# Refining a nanobody against a Leptospira PF05258 family protein

The surface this nanobody covers is largely helical, with nonpolar side chains set among charged ones and short loops linking the helices. It belongs to a PF05258 family protein from Leptospira borgpetersenii, and the sequence used may be just one domain. All structures and outcomes here are computed predictions, and none has been tested by experiment.

Target sequence: MKEDLIPSKKIETSEFNVILSQMGITEDNLRERIFVHTLRNRWKEIVGPVFASHSEIDSIRSNRLRILVSHNAYKQELLFLQNRIIRESVRFVGKGIVRSIEISIGKLTTFYSPVLPETKEKKA

Starting nanobody: QVKLEESGGGSVQTGGSLRLTCAASGRTSDLLFVGWFRQAPGKEREFVSGILPPFGSTGYADSVKGRFTISRDNAKNTVDLQMNSLKPEDTAIYYCAASTLEDLNGKFSKLAYWGQGTQVTVSS

Co-folded model of the target and the binder:
Amino acid sequence: MKEDLIPSKKIETSEFNVILSQMGITEDNLRERIFVHTLRNRWKEIVGPVFASHSEIDSIRSNRLRILVSHNAYKQELLFLQNRIIRESVRFVGKGIVRSIEISIGKLTTFYSPVLPETKEKKA
Amino acid sequence: QVKLEESGGGSVQTGGSLRLTCAASGRTSDLLFVGWFRQAPGKEREFVSGILPPFGSTGYADSVKGRFTISRDNAKNTVDLQMNSLKPEDTAIYYCAASTLEDLNGKFSKLAYWGQGTQVTVSS
Repeated sequence: MKEDLIPSKKIETSEFNVILSQMGITEDNLRERIFVHTLRNRWKEIVGPVFASHSEIDSIRSNRLRILVSHNAYKQELLFLQNRIIRESVRFVGKGIVRSIEISIGKLTTFYSPVLPETKEKKA
Repeated sequence: QVKLEESGGGSVQTGGSLRLTCAASGRTSDLLFVGWFRQAPGKEREFVSGILPPFGSTGYADSVKGRFTISRDNAKNTVDLQMNSLKPEDTAIYYCAASTLEDLNGKFSKLAYWGQGTQVTVSS
């Protein structure tokens, strides 16, 4: 039915930028984090469940999507998927945001062994 | 669509403490920003504290730094504001407000969701 909105709640764009600066965050830094967050939420859809359980998005820097993988074998496989990853990313973050991928081997924040359920989607 | 509900308001003497809770329901998986705002009688609404849940970044207005702490419980979809060393000038209606990734649409233009407010009264 009718929403109980408070008339003085509107926040203008300039006011939100002031709030961000009080949090120590530039608009560009937040935009990068939003793109990373968006792709993380769709990562399983982009690369499939197997690769999603053995990789995670680290960052986007200079239009490079930085990906951590748990093992060198996954690095080679994900490199073959580069064009698909770039194409799928356009659907979620738009053109020009991801132009290439960069893959490093390292410890995953949410990785479990292949015999355990995947946990990257626990925020639902 | 996200709904926000504030709780924890009340009356307390100078030097006291209160803990406000902002409970989010509905499509909460894409919460990007949650903030607390307050409005005292005859004054303009002001920013109090904010958090970027995906990133953990927090910020505070100068008037509350060191006295207030914002935190999030991801499992409960709540954002709490712990208010310590309360002063009469903290007396206000406190509002929780939020944005999701859809609300920003790649831009940082407004806070789309607001609660009804909860009264905090600090007596001398």

Residues are numbered sequentially along each chain, without an antibody numbering scheme.

In the starting model, the binder's framework lies against the target's I11, I19 and Q22. CDR1 touches the target's F16, I19, M23 and I34, while CDR2 spans a stretch from M23 to H37. From CDR3, the binder's L101 meets the target's I34, and its F108 rests among the target's F16, E27, L30, R31 and I34.

Each round makes one or more replacements in the binder, starting from the best design so far, and is judged against that design.

## Round 1: S109N

If S109N is introduced, the predicted verdict for binding is an improvement. The CDR3 serine only grazes the target's I11, E12 and T13, and the asparagine makes no lasting contact.

Next door, the binder's K110 settles against the target's T13 and F16. Meanwhile its F55 leaves the target's L30, its F108 leaves F16, and its G106 loses a backbone hydrogen bond to R31. Asparagine may favor a different loop shape, but the contacts alone do not explain the gain. S109N is carried forward.

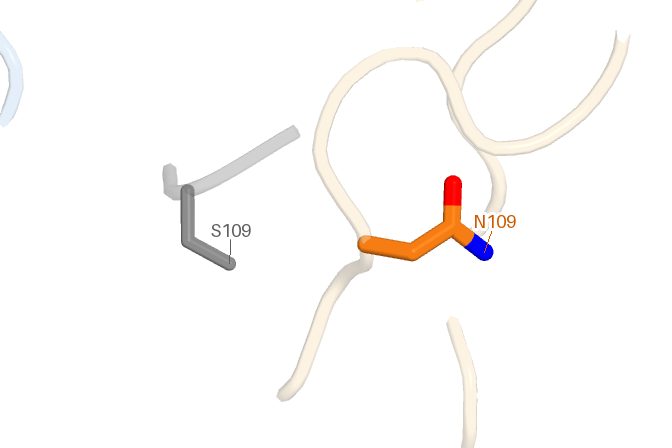
S109N, with the old binder laid onto the new pose and the old side chain gray and the new one orange; target residues, otherwise blue, are too distant to appear. Only one of the repeated predictions is pictured each time, with dashes for its possible hydrogen bonds; the discussion ignores those that don't recur across predictions.

## Round 2: F55M

Binding after F55M is predicted to be worse than that of the best design so far. In CDR2, the phenylalanine lies against the target's R33 and H37. Methionine keeps R33 but loses H37, and a new hydrogen bond from the binder's R45 to the backbone of the target's S8 does not compensate. A flat ring probably bridges arginine and histidine better than a flexible chain can. F55 stays.

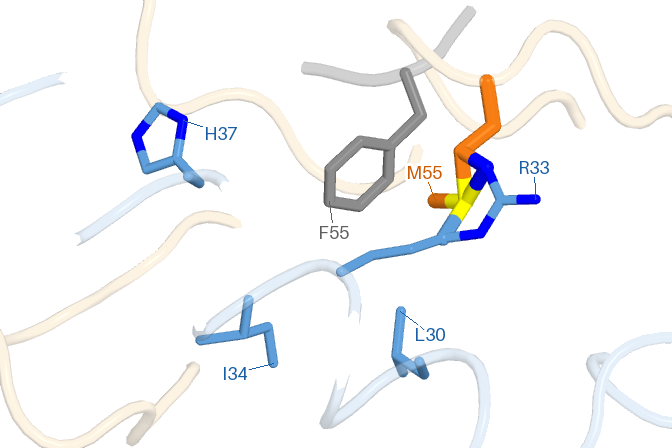
F55M beside the target's L30, R33, I34 and H37.

## Round 3: L104F

The L104F variant's modelled binding parallels that of the best design so far. The CDR3 leucine skims the target's T38, R42, F92 and V93, whereas phenylalanine packs against I34 in a shifted pose.

The binder's F55 and F108 regain the target's L30 and F16, respectively. However, its K110 leaves the target's T13 and F16, and its W114 leaves I11. Gains and losses appear to cancel, and the replacement is not kept.

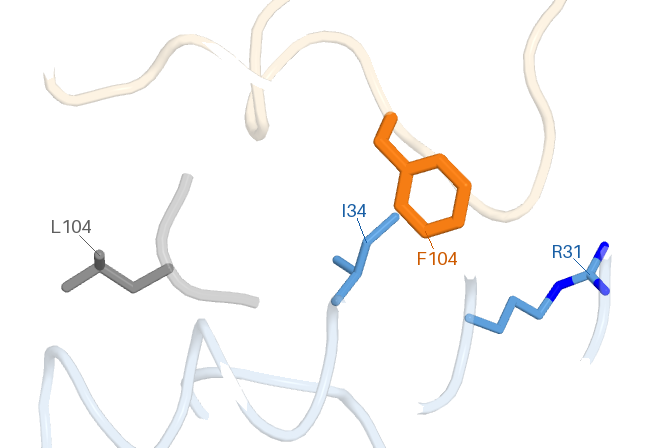
L104F near the target's R31 and I34, with the old binder laid onto the new pose.

## Round 4: S99I

Carrying S99I, the binder is predicted to be essentially unchanged in binding. The small CDR3 serine hardly reaches the target's F16, while isoleucine meets I11 and F16, a natural nonpolar match.

Yet the binder's L111 gives up those same residues. Its A112 picks up the target's I11, its F108 regains F16, and its F55 takes over from L52 at the target's L30. Packing seems to be redistributed more than increased, and the design stays as it is.

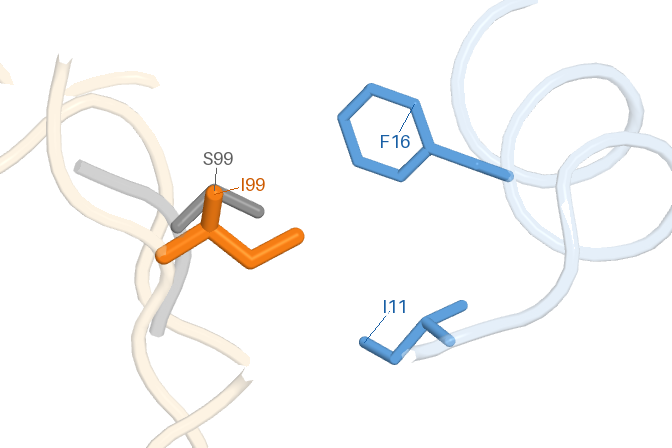
S99I with the target's I11 and F16.

## Round 5: F55L, L104G and N105L

With F55L, L104G and N105L, affinity is expected to sink below that of the best design so far. Like methionine, leucine at binder position 55 holds the target's R33 but not H37. In CDR3, G104 offers almost no contact, although L105 now rests on the target's T38 and V93.

The binder's K110 also leaves the target's T13 and F16 and comes close to the like-charged K10. Charge repulsion and the missing ring could each contribute. The set is discarded.

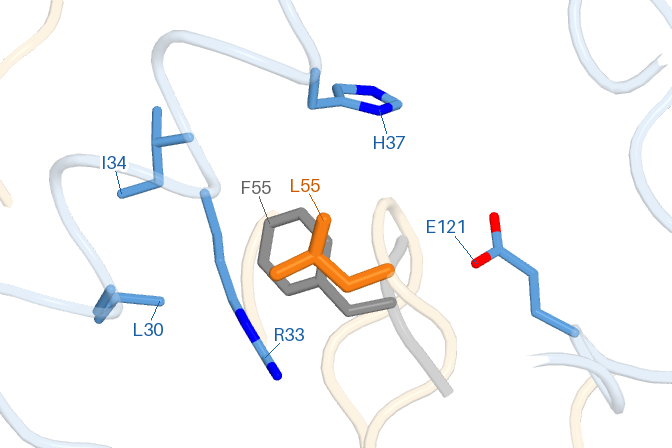
F55L with the target's L30, R33, I34, H37 and E121.

## Round 6: G106S

With G106S, the binder's predicted hold on the target is about the same. The CDR3 glycine brushes the target's I34 and F35, while the serine, in a shifted pose, brushes T13.

The binder's L104 reaches the target's F16, and its N109 touches K10 and hydrogen-bonds to the backbone of I11. In exchange, its L52 loses the target's M23 and its F108 loses I34. This looks like an even trade, and glycine stays.

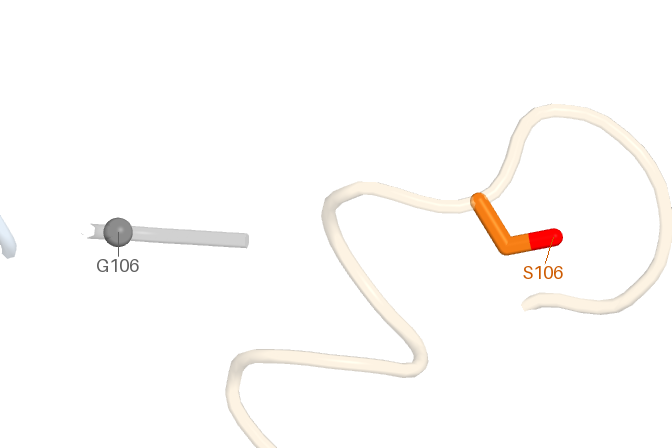
G106S, with the old binder laid onto the new pose and no target residue near enough to draw.

## Round 7: F55Q, L104Y and G106F

If F55Q, L104Y and G106F are introduced together, the predicted verdict is a large impairment. The variant has no reliable placement on the target, so its contacts cannot be read. Glutamine removes the ring that lay on the target's R33 and H37, and the bulkier aromatics may crowd CDR3, but the causes cannot be separated. None is kept.

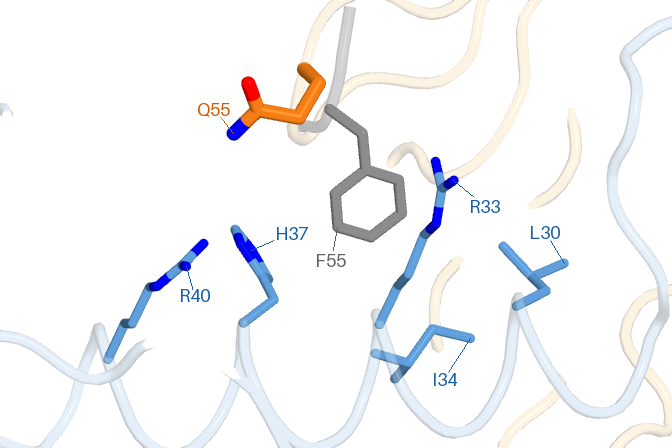
F55Q, with the variant laid onto the earlier design's pose near the target's L30, R33, I34, H37 and R40.

## Round 8: L101P

Binding after L101P is computed to be weaker than that of the best design so far. The CDR3 leucine packs against the target's I34, which proline scarcely reaches. The pose shifts, and the binder's K110 loses the target's T13 and F16, although its N109 now touches and hydrogen-bonds to T13. Proline is shorter and constrains the backbone, so it plausibly costs both packing and loop shape. L101 stays.

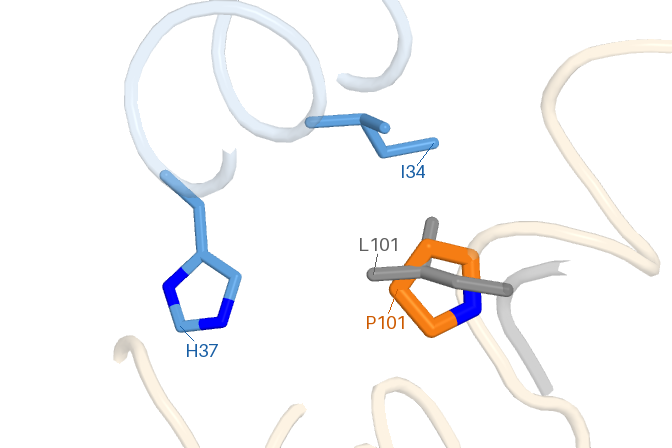
L101P beside the target's I34 and H37.

## Round 9: F55R, S57F and G59F

The variant with F55R, S57F and G59F is predicted to underperform the best design so far by a wide margin. It has no dependable pose, so any explanation is tentative. Arginine would bring positive charge toward the target's R33, and F57 cannot make the serine's side-chain hydrogen bond to that residue. F59 adds bulk near the target's Q22 and M23. These CDR2 replacements are dropped.

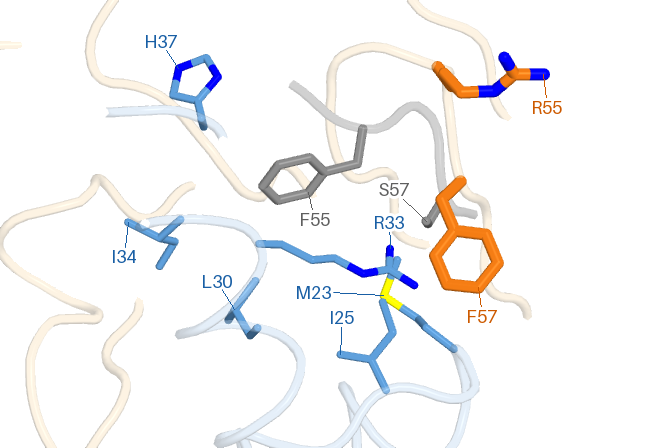
F55R and S57F, with the variant laid onto the earlier design's pose near the target's M23, I25, L30, R33, I34 and H37.

## Round 10: F55D

Carrying F55D, the binder is impaired in predicted binding. Aspartate forms a salt bridge with the target's R33 but loses the phenylalanine's contact with H37. The pose shifts, and the binder's K110 moves from the target's T13 and F16 to K10. An exposed charge pair must compete with water, and here it apparently cannot replace a broad ring. F55 is retained.

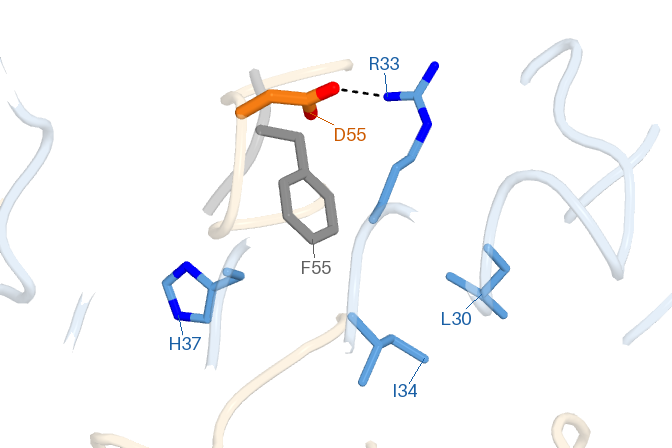
F55D with the target's L30, R33, I34 and H37.

## Round 11: P54L, S57N and K110L

With P54L, S57N and K110L, affinity is expected to rise above that of the best design so far. In CDR2, L54 packs against the target's H37 as proline did. N57 preserves the hydrogen bond to the target's R33 and also reaches M23. In CDR3, L110 keeps the target's F16 but gives up the lysine's contact with T13 and its salt bridge with E27.

The binder's F55 regains the target's L30, its F108 replaces L111 at F16, and its W114 loses I11. Better nonpolar packing may outweigh the lost charge pair, though no single replacement can be credited. All three are carried forward.

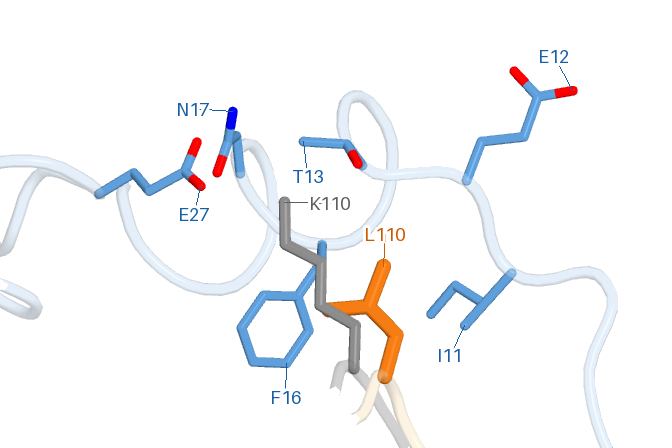
K110L among the target's I11, E12, T13, F16, N17 and E27.

## Round 12: I51S, L52I and T58E

With I51S, L52I and T58E, the modelled hold on the target is little changed. Binder positions 51 and 58 remain at the fringe, near the target's M23. I52 keeps M23 and trades the target's I25 for L30, while the binder's N57 picks up I25 and its F108 gains R31. Swapping similar nonpolar shapes seems to preserve coverage. The set is not adopted.

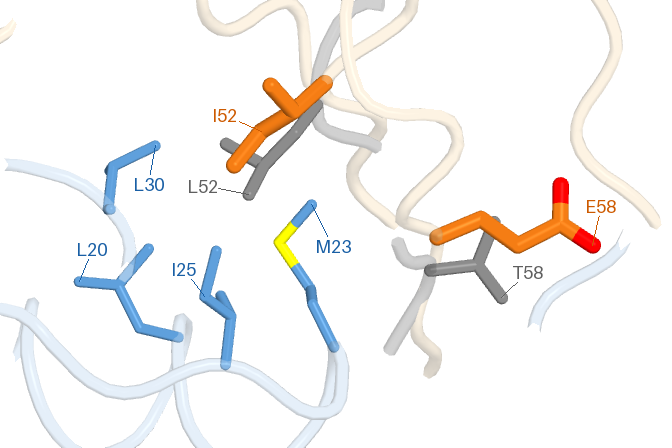
L52I and T58E with the target's L20, M23, I25 and L30.

## Round 13: G59V, L101Q and A112T

If G59V, L101Q and A112T are introduced, the computed verdict is weaker binding. V59 adds packing on the target's Q22 and M23, and T112 only skims K9. Q101 still meets the target's I34, but brings a polar amide to a nonpolar partner.

The binder's F55 also loses the target's H37, and its N57 replaces L52 at I25. The polar mismatch and the lost histidine contact are both plausible costs. The set is discarded.

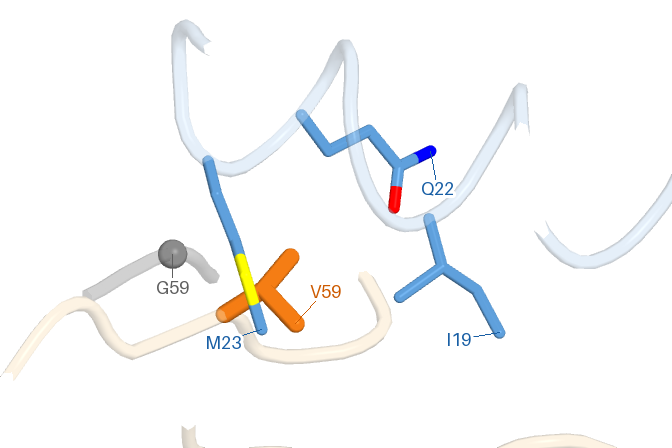
G59V beside the target's I19, Q22 and M23.

## Round 14: L54G, S99I and N105L

Binding after L54G, S99I and N105L is predicted to fall short of the best design so far. I99 again meets the target's I11 and F16, and L105 reaches I34. In a shifted pose, the binder's L110, A112 and W114 engage the target's I11 as L111 lets go.

However, G54 has no side chain to lay on the target's H37, and the binder's F55 loses that residue too. Uncovering H37 may outweigh the CDR3 gains. Nothing is carried forward.

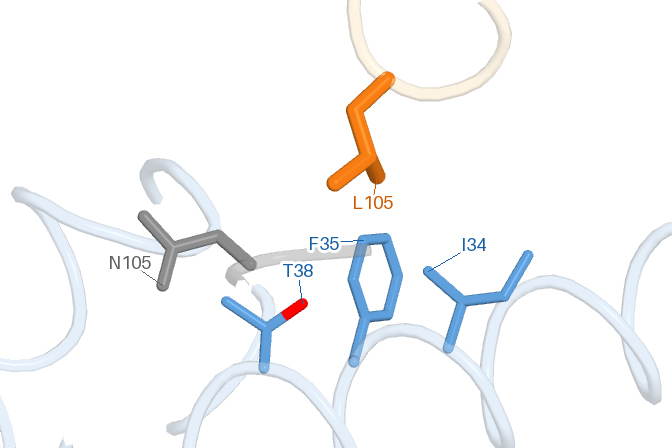
N105L near the target's I34, F35 and T38, with the old binder laid onto the new pose.

## Round 15: P53I

The P53I variant's predicted binding matches that of the best design so far. Neither side chain makes a stable target contact at this CDR2 position, which probably explains the tolerance. The binder's R45 newly touches the target's P7, with no evident benefit. Proline stays.

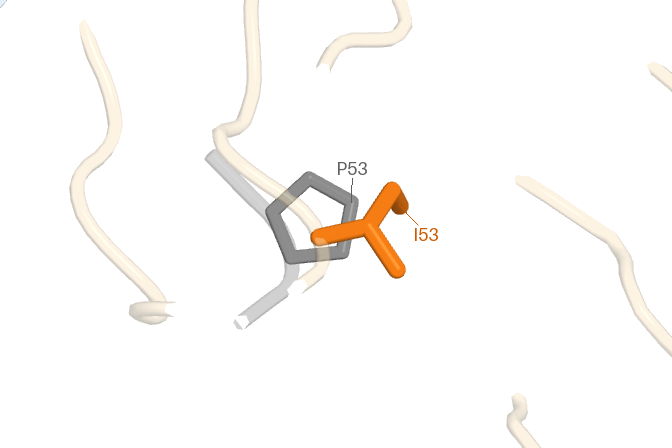
P53I, with no target residue close enough to be shown.

## Round 16: F55Q, L101W and L110K

Carrying F55Q, L101W and L110K, the binder is predicted to bind far more weakly. Where phenylalanine covered the target's L30, R33, I34 and H37, Q55 merely grazes R33. K110 loses the leucine's packing on the target's F16. W101 keeps the target's I34 and both touches and hydrogen-bonds to H37.

As the pose shifts, the binder's L104 finds the target's F16, but its L32, L54 and N57 lose I34, H37 and the R33 hydrogen bond, respectively. The tryptophan apparently cannot offset so wide a disruption and may contribute to it. The set is dropped.

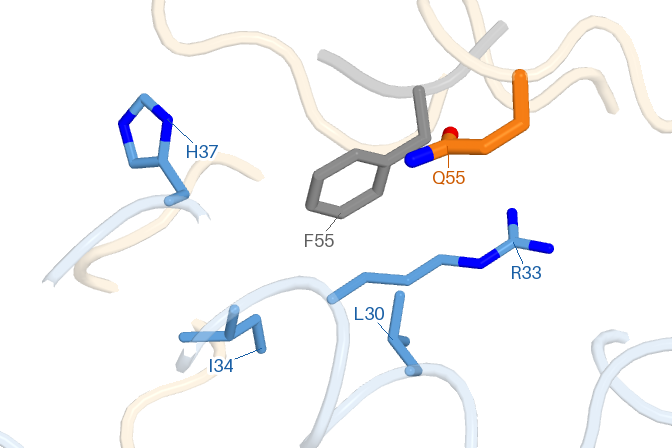
F55Q with the target's L30, R33, I34 and H37.

## Round 17: D30S, S99I and L104F

With D30S, S99I and L104F, affinity is expected to exceed that of the best design so far. Binder position 30, in CDR1, has no stable contact before or after. I99 packs against the target's I11 and F16, and F104 now lies across R31, I34 and F35, where leucine had only glancing contacts elsewhere.

The binder's F108 gains the target's R31. Its L110 replaces L111 against the target's I11 and forms a backbone-to-backbone hydrogen bond with it. S99I and L104F were each neutral alone in an earlier design, so the gain may depend on their pairing, on the round 11 replacements or on D30S. All three are kept.

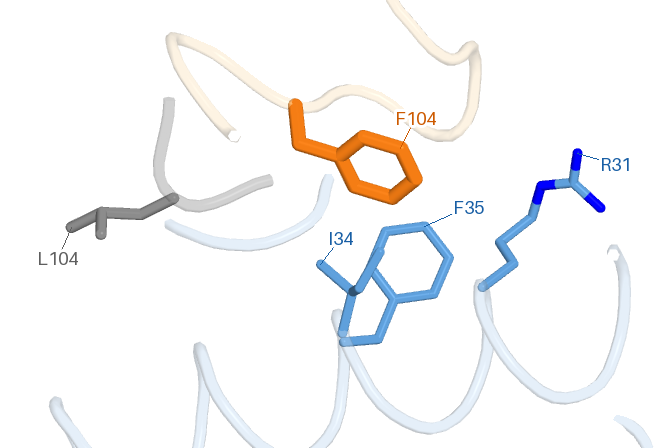
L104F against the target's R31, I34 and F35, with the old binder laid onto the new pose.

## Round 18: L110E

With L110E, the binder's predicted hold loosens. Glutamate keeps the backbone hydrogen bond with the target's I11 but loses the leucine's packing on I11, T13 and F16. The binder's F108 gains a backbone hydrogen bond to the target's T13, while its F104 loses R31 and F35 and its L32 loses L30. A carboxylate probably suits this largely nonpolar patch poorly. L110 stays.

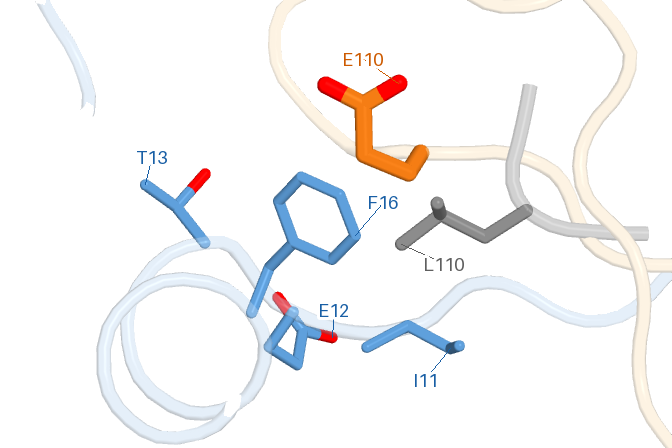
L110E with the target's I11, E12, T13 and F16.

## The final design

The best design overall comes from round 17 and carries D30S, P54L, S57N, S99I, L104F, S109N and K110L. It is predicted to bind far better than the starting nanobody, with a confidently modelled interface.

Final nanobody: QVKLEESGGGSVQTGGSLRLTCAASGRTSSLLFVGWFRQAPGKEREFVSGILPLFGNTGYADSVKGRFTISRDNAKNTVDLQMNSLKPEDTAIYYCAAITLEDFNGKFNLLAYWGQGTQVTVSS

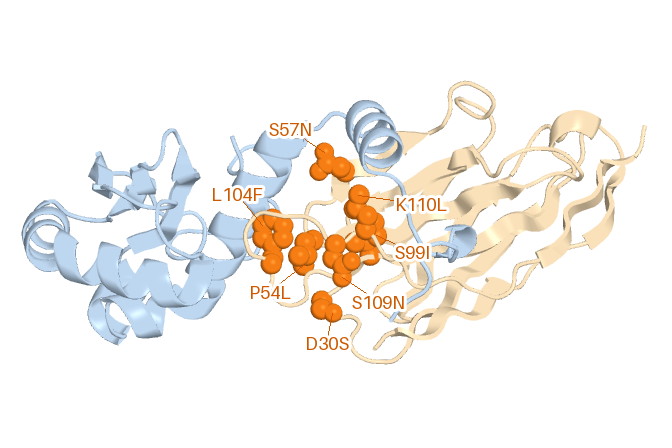
The final complex, with the target pale blue, the binder pale orange and the side chains that differ from the start as orange spheres.

## What this target wants from a binder

The predictions favor broad nonpolar coverage of two patches. Around the target's L30, R31, R33, I34, F35 and H37, they favor phenylalanine at binder position 55 and leucine at 101, supported by L32, F108, a packing side chain at 54 and a hydrogen-bonding one at 57. F104 extends this coverage, though its benefit appears only in combination.

Around the target's I11 and F16, they favor leucine at binder position 110 and, again in combination, isoleucine at 99. The binder's L110 and A112 add backbone hydrogen bonds to the target's I11 and K9. Between the patches, the binder's F33, F37, F47 and L52 cover the target's I19 and M23. Asparagine is preferred to serine at binder position 109, apparently for indirect reasons.

The predictions argue against removing the ring at binder position 55, even for a salt bridge, and against proline at 101 or glutamate at 110. More tentatively, they disfavor uncovering the target's H37 or adding several bulky residues to one loop. A new contact is most promising when the existing ones survive it.